User: The target is a Sel1 repeat family protein from an unclassified Limnohabitans, possibly a single domain of it: MRGESITLSPLFQSVPEEIQWHQTDANLGYTKAQHRLGLLYLESAIDAGELYQAYKWLFISVALGNETARYDLVEVNTRLDYDQINEAYQLAEDWFEEKFDEEFERDESSWSLELLKWRFALPLVN

The starting binder is this nanobody: DVQLQESGGGLVQAGGSLRLSCAASGSTSFFILRGWWRQAPGKEREFVARILQGGRTKLADSVKGRFTISIDSAENTLALQMNRLKPEDTAVYYCFAFGGQNYWGQGTQVTVSS

Here is the predicted structure of the unmutated complex.
């Protein structure tokens, strides 16, 4: 898999519109939406903030099991220096902490990893 | 392929201390969090502590102030320092990691006698 430019989906009139469209599914844990969102930020990046968003969503997609996003994550990594990578990684870690805190608050006595399957589309193994 | 292996369990008197360790065989570069869960006889598995890859921690209320979770970056091992142990801490302790999928260790027995 190589990190080539992506084409705006014909269902949308602009990259910002398609970015907005994928936010809900990406936040629900759908790894294909996360991957697409990361690529949209990467290809349309004007400044470091958009590269941080690209890194965030590509990292999350890989971490949730979408290995095809790894090559694009490596590409973003080459465009950032060490401090920028740390900052972008913090965005991904903040996202995961928020999701884990939501699950913990639902069941304070124990974490129910079966609920993570639904929210993050992960296989749960014991 | 990642496998987790716990060590450090055993029998200890109330008020004593134990240190559990969990080593991973294979790459851990995409782990988001690692942690410890425990299961006492006749009870459901319950959360003990977790640590995010960036070092932020969370502990169950029942162990706050007594247990500490950490990662030794040089050894790439997860640790649980358990101090002032109580009989109610008796359980099988499971190492857990999350990244792409869930990984569980086989568990190590901790028994706290009064």
């Amino acid at each position: 898999m190589r990190g080539e430019s992506i084409t705006l989906s014909p269902l949308f009139q602009s990259v910002p519109e398609e970015i907005q469209w994928h936010q809900t599914d990406a936040n629900l844990g759908y790894t294909k939406a996360q991957h697409r969102l990361g690529l949209l930020y990467l290809e349309s990046a004007i400044d470091a903030g958009e590269l941080y968003q690209a890194y965030k969503w590509l990292f999350i997609s890989v971490a949730l099991g979408n290995e095809t996003a790894r090559y694009d994550l490596v590409e973003v990594n080459t465009r950032l220096d060490y401090d920028q990578i740390n900052e972008a990684y913090q965005l991904a870690e903040d996202w995961f902490e928020e999701k884990f805190d939501e699950e913990f608050e639902r069941d304070e006595s124990s974490w129910s990893l079966e609920l993570l399957k639904w929210r993050f589309a992960l296989p749960l193994v014991n | 392929d990642v496998q987790l292996q716990e060590s450090g369990g055993g029998l200890v008197q109330a008020g004593g201390s134990l240190r559990l360790s969990c080593a991973a065989s294979g790459s851990t570069s995409f782990f988001i969090l690692r942690g410890w869960w425990r299961q006492a006889p006749g009870k459901e598995r319950e959360f003990v502590a977790r640590i995010l890859q960036g070092g932020r921690t969370k502990l169950a209320d029942s162990v706050k102030g007594r247990f500490t979770i950490s990662i030794d970056s040089a050894e790439n091992t997860l640790a649980l320092q358990m101090n002032r142990l109580k009989p109610e801490d008796t359980a099988v302790y499971y190492c857990f990691a999350f990244g792409g999928q869930n990984y569980w260790g086989q568990g190590t027995q901790v028994t706290v006698s009064s």

What is the site like?

Advisor: It is mostly helical, with aromatic target residues such as Phe59, Tyr89 and Phe100 alongside an acidic stretch of Glu93, Asp94, Glu97 and Asp101. The starting nanobody has no reliable predicted placement on the target. All structures and effects on binding here are computed, not measured. Numbering runs sequentially along each chain, without an antibody scheme.

User: With the starting design as the reference, what does G54D in CDR2 do?

Advisor: Predicted binding is weaker. Neither design is placed reliably, so contacts cannot explain the result, though aspartate may be a poor match for an acidic surface.

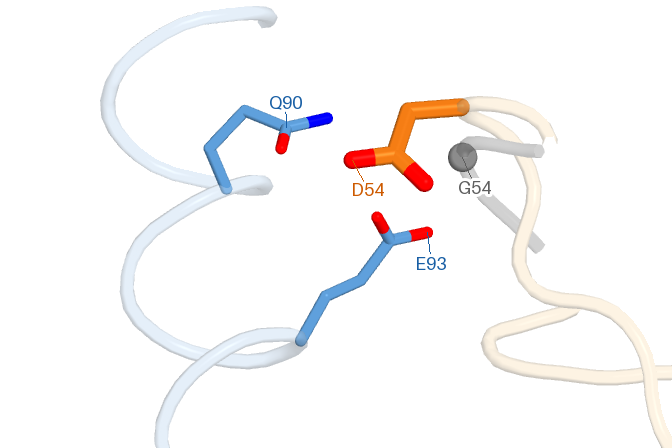
G54D with target Gln90 and Glu93, showing the old side chain in gray, the new one in orange and target residues in blue. Throughout, dashed lines are the polar contacts of just the one model drawn; the text goes by what most predictions agree on, which may be fewer bonds.

User: What about K58R, also in CDR2?

Advisor: This design is a poorer predicted binder. Arginine keeps the positive charge on a broader end group, but both poses are uncertain and the cause is unclear.

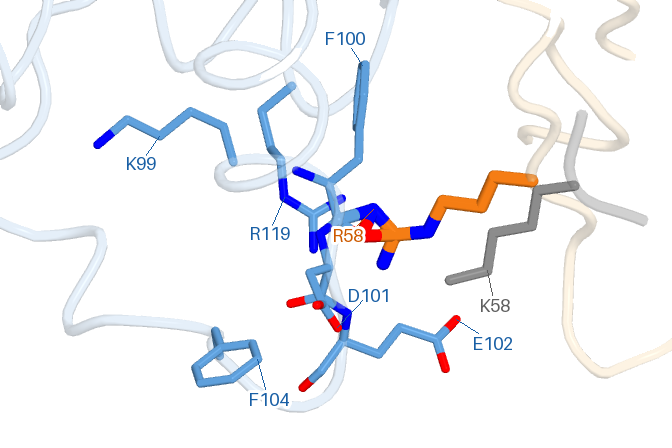
K58R with target residues including Phe100, Asp101 and Glu102.

User: And G54L?

Advisor: Predicted affinity increases, and this design becomes the reference. Where glycine gives no dependable pose, Leu54 lies against target Tyr89, Gln90 and Glu93, and its backbone hydrogen bonds to Glu93. Replacing flexible glycine may steady the loop while adding contact surface.

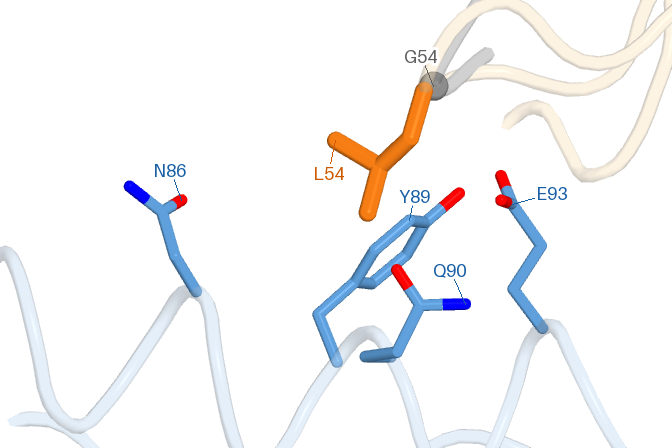
G54L with target Asn86, Tyr89, Gln90 and Glu93.

User: How does L52I fare in the same loop?

Advisor: It is predicted to bind more weakly. Binder Leu52 rests on target Glu93, Glu97 and Phe100, whereas the isoleucine design has no clear placement. The two side chains are the same size, so branching closer to the backbone may spoil the fit.

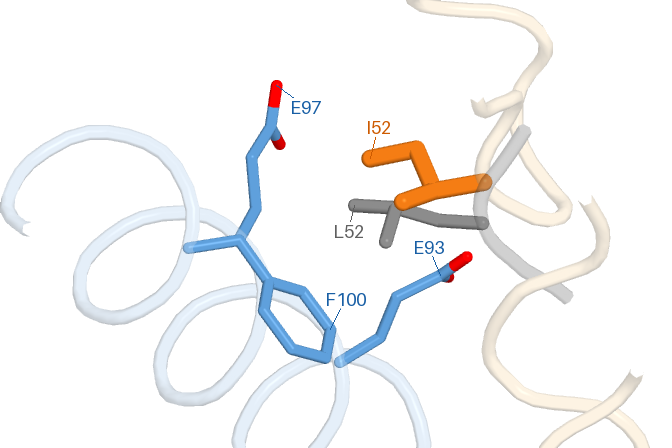
L52I with target Glu93, Glu97 and Phe100.

User: What happens with R56E in CDR2?

Advisor: Predicted affinity is much lower. Binder Arg56 forms salt bridges with target Glu93, Asp94 and Glu97, and with glutamate the pose becomes uncertain. Reversing the charge probably turns attraction into repulsion.

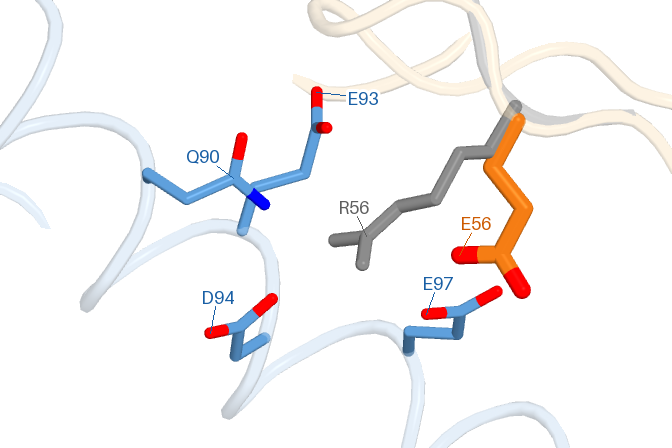
R56E overlaid on the reference pose, with target Gln90, Glu93, Asp94 and Glu97.

User: And R56L?

Advisor: Predicted binding is again much weaker, with no reliable pose. Leucine is uncharged and cannot replace the salt bridges. This suggests that losing arginine's interactions is costly even without added repulsion.

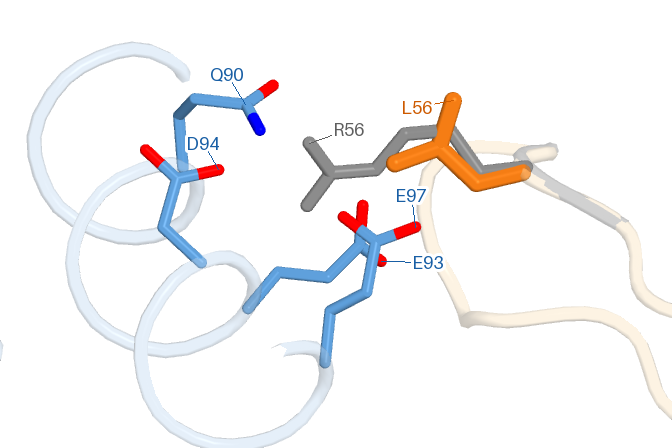
R56L overlaid on the reference pose, with target Gln90, Glu93, Asp94 and Glu97.

User: What does F96Y do in the binder's CDR3?

Advisor: Predicted affinity is about the same, so the reference stays. Binder Phe96 touches target Leu113, while tyrosine, with its added hydroxyl, makes no consistent contact. Binder Ile32 also loses contact with target Phe100, and binder Trp37 loses a hydrogen bond to the backbone of target Trp111. Those interactions seem dispensable in this design.

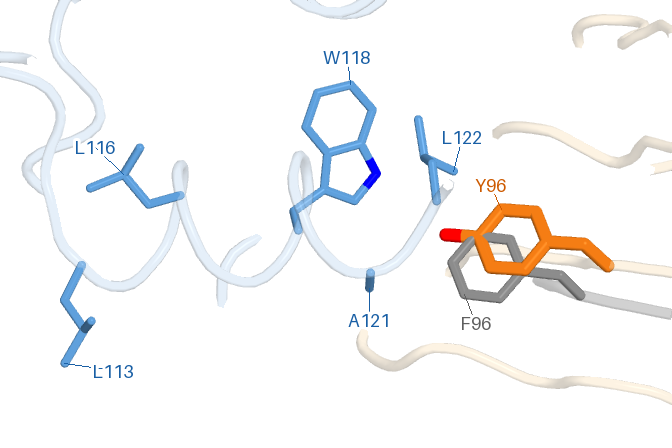
F96Y with target residues including Leu113, Trp118 and Ala121.

User: How about I32V in CDR1?

Advisor: The design is predicted to bind more tightly and becomes the reference. Binder Ile32 contacts target Phe59, Ala63, Phe96 and Phe100. Valine, one carbon smaller, keeps the aromatic partners and gives up Ala63. It may sit more comfortably among the rings, though no new contact accounts for the gain.

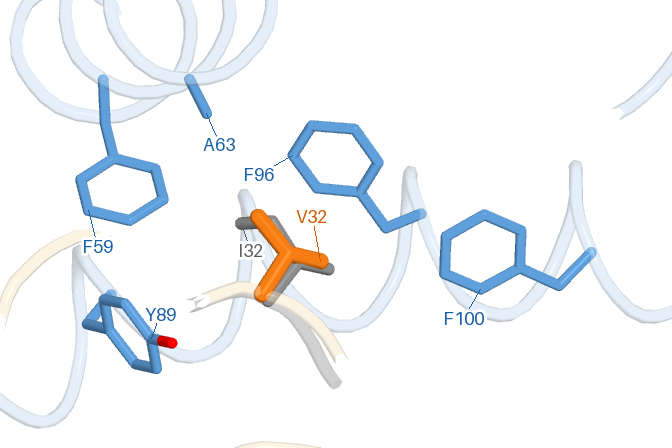
I32V with target Phe59, Ala63, Tyr89, Phe96 and Phe100.

User: And V32F at that position?

Advisor: Predicted affinity decreases sharply. Valine's seat against target Phe59, Phe96 and Phe100 gives way to an uncertain pose. With valine ahead of isoleucine and phenylalanine far behind valine, limited space is the likely explanation.

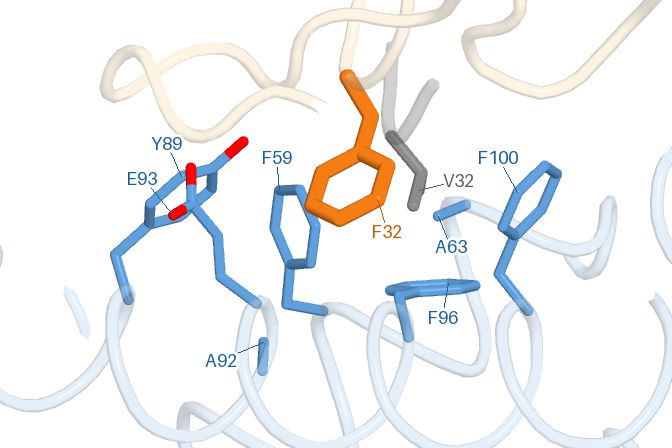
V32F with target residues including Phe59, Tyr89, Phe96 and Phe100.

User: What does L54S do in CDR2?

Advisor: Predicted binding is essentially unchanged, and the reference keeps leucine. Serine gives up the packing against target Tyr89, Gln90 and Glu93, but retains the backbone hydrogen bond to Glu93 and adds one from its side chain. The polar contact may offset the lost packing, so this position need not be hydrophobic.

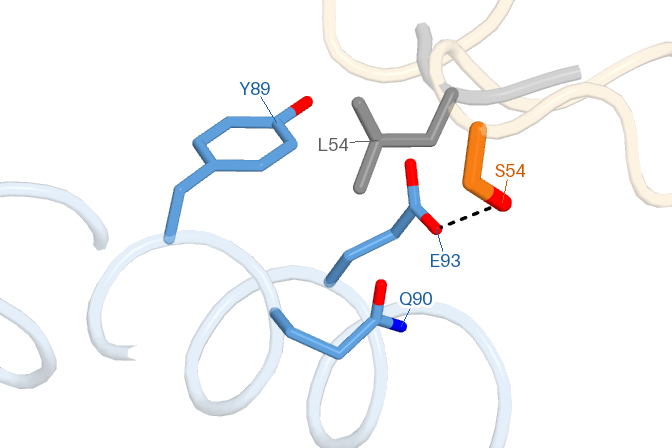
L54S with target Tyr89, Gln90 and Glu93.

User: What about N102G in CDR3?

Advisor: It is a comparable predicted binder, and the mutation is not kept. Binder Asn102 has no persistent target contact in the reference, and glycine only grazes target Leu113, so little seems to be at stake. Binder Asp61 also ceases to sit near the like-charged target Glu108, without evident benefit.

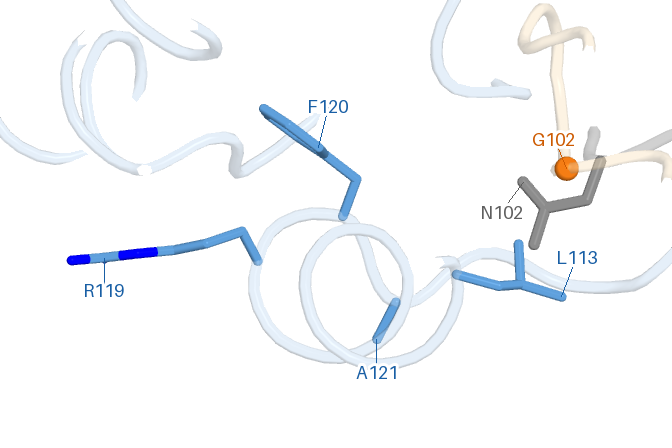
N102G with target Leu113, Arg119, Phe120 and Ala121.

User: How does L54I compare?

Advisor: It is predicted to bind far more weakly. Leucine's contacts with target Tyr89, Gln90 and Glu93 are replaced by an unreliable placement. Since leucine and serine both suit this position, isoleucine's branch next to the backbone may disturb the loop shape that lets them hydrogen bond to Glu93.

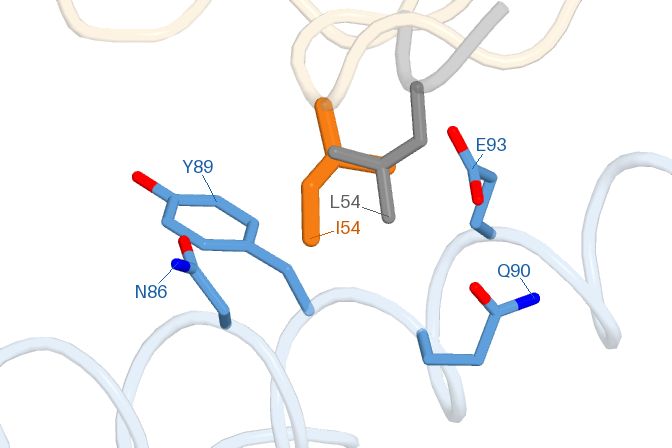
L54I with target Asn86, Tyr89, Gln90 and Glu93.

User: What happens with G99F in CDR3?

Advisor: Predicted binding is much stronger, making this the new reference. Glycine only brushes target Ala63, whereas phenylalanine packs against both Phe59 and Ala63, plausibly covering exposed hydrophobic surface.

The pose also shifts. Binder Phe30 leaves target Val62, Arg70 and Leu73 for Tyr89, and binder Trp37 gains contact with target Phe100 and Leu122. The gain may reflect this rearrangement as well as the new ring.

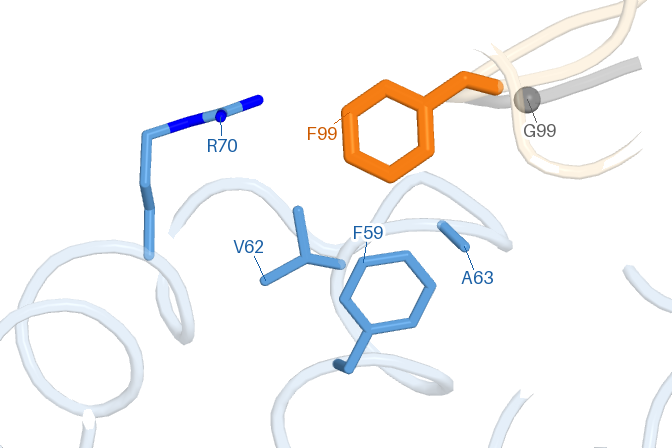
G99F with target Phe59, Val62, Ala63 and Arg70.

User: And L33M in CDR1?

Advisor: Predicted affinity is higher, and the mutation joins the reference. Leucine contacts target Phe100. Methionine keeps that contact and also reaches target Trp118, probably because it is longer and more flexible.

Elsewhere, binder Trp37 trades target Leu122 and Pro123 for Ala121, binder Asn102 gains a hydrogen bond to the backbone of target Leu122, and binder Lys58 loses contact with target Val125.

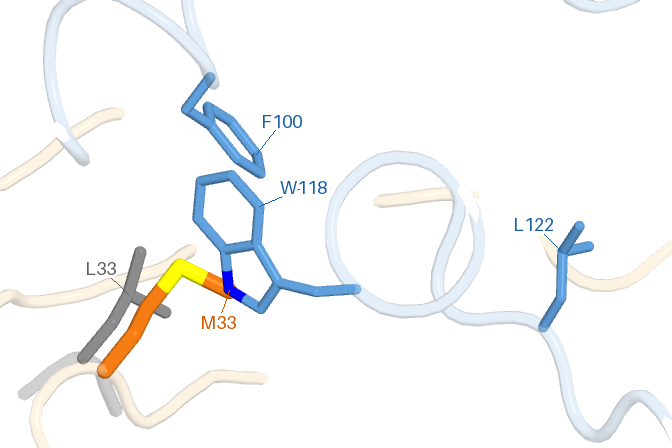
L33M with target Phe100, Trp118 and Leu122.

User: What does Q53L do in CDR2?

Advisor: It gives a poorer predicted binder. Both residues lie against target Tyr89, but the backbone hydrogen bond from binder Gln53 to target Glu93 disappears. Leucine has the same backbone groups, so the loss probably comes from a change in how the loop sits.

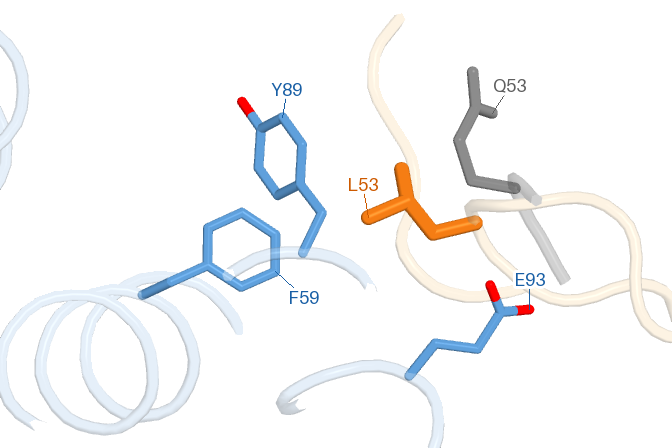
Q53L with target Phe59, Tyr89 and Glu93.

User: How about F98Y in CDR3?

Advisor: Predicted affinity is far lower. Binder Phe98 nestles against target Ala63, Phe96 and Trp118, while tyrosine contacts target Leu64 and Phe120 instead. Burying a hydroxyl in that largely nonpolar spot is probably unfavorable, which could displace the ring.

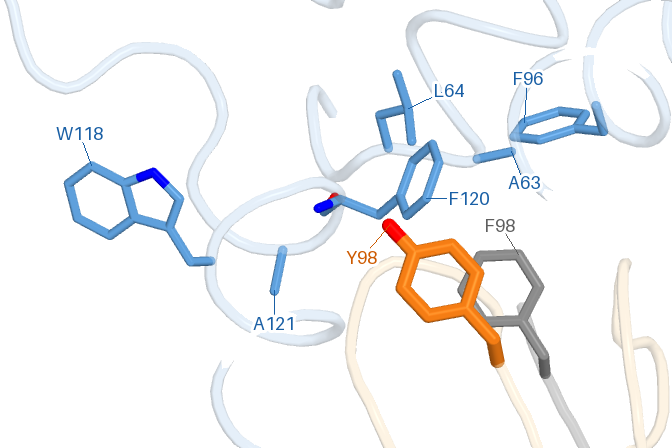
F98Y with target residues including Ala63, Leu64, Phe96, Trp118 and Phe120.

User: Which design comes out best overall?

Advisor: The one carrying G54L, I32V, G99F and L33M. It is predicted to bind much more tightly than the start, and its interface is modelled with confidence. Its sequence is: DVQLQESGGGLVQAGGSLRLSCAASGSTSFFVMRGWWRQAPGKEREFVARILQLGRTKLADSVKGRFTISIDSAENTLALQMNRLKPEDTAVYYCFAFFGQNYWGQGTQVTVSS

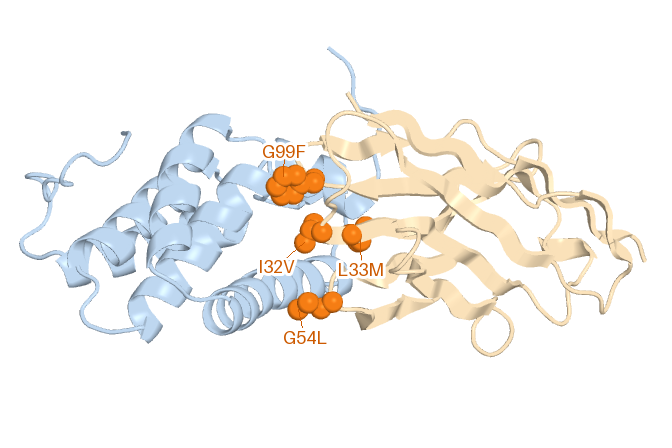
The whole final complex, with the target in pale blue, the binder in pale orange and side chains that differ from the start as orange spheres.

User: What does this target want from a binder?

Advisor: The predictions favor positive charge and hydrogen bonds from CDR2 along the acidic stretch. Binder Arg56 pairs with target Glu93, Asp94 and Glu97, with binder Arg50 and Lys58 adding salt bridges. The backbones of binder Gln53 and Leu54 bond to target Glu93, and serine serves about as well at position 54.

On the nonpolar surface around target Phe59, Ala63, Phe96, Phe100 and Trp118, they favor hydrophobic side chains of suitable size: a small valine at binder position 32, a flexible methionine at 33, and phenylalanines at 98 and 99.

In the binder, they disfavor acidic residues at 54 or 56, loss of the charge at 56, isoleucine at 52 or 54, leucine at 53, a bulky ring at 32 and an added hydroxyl at 98.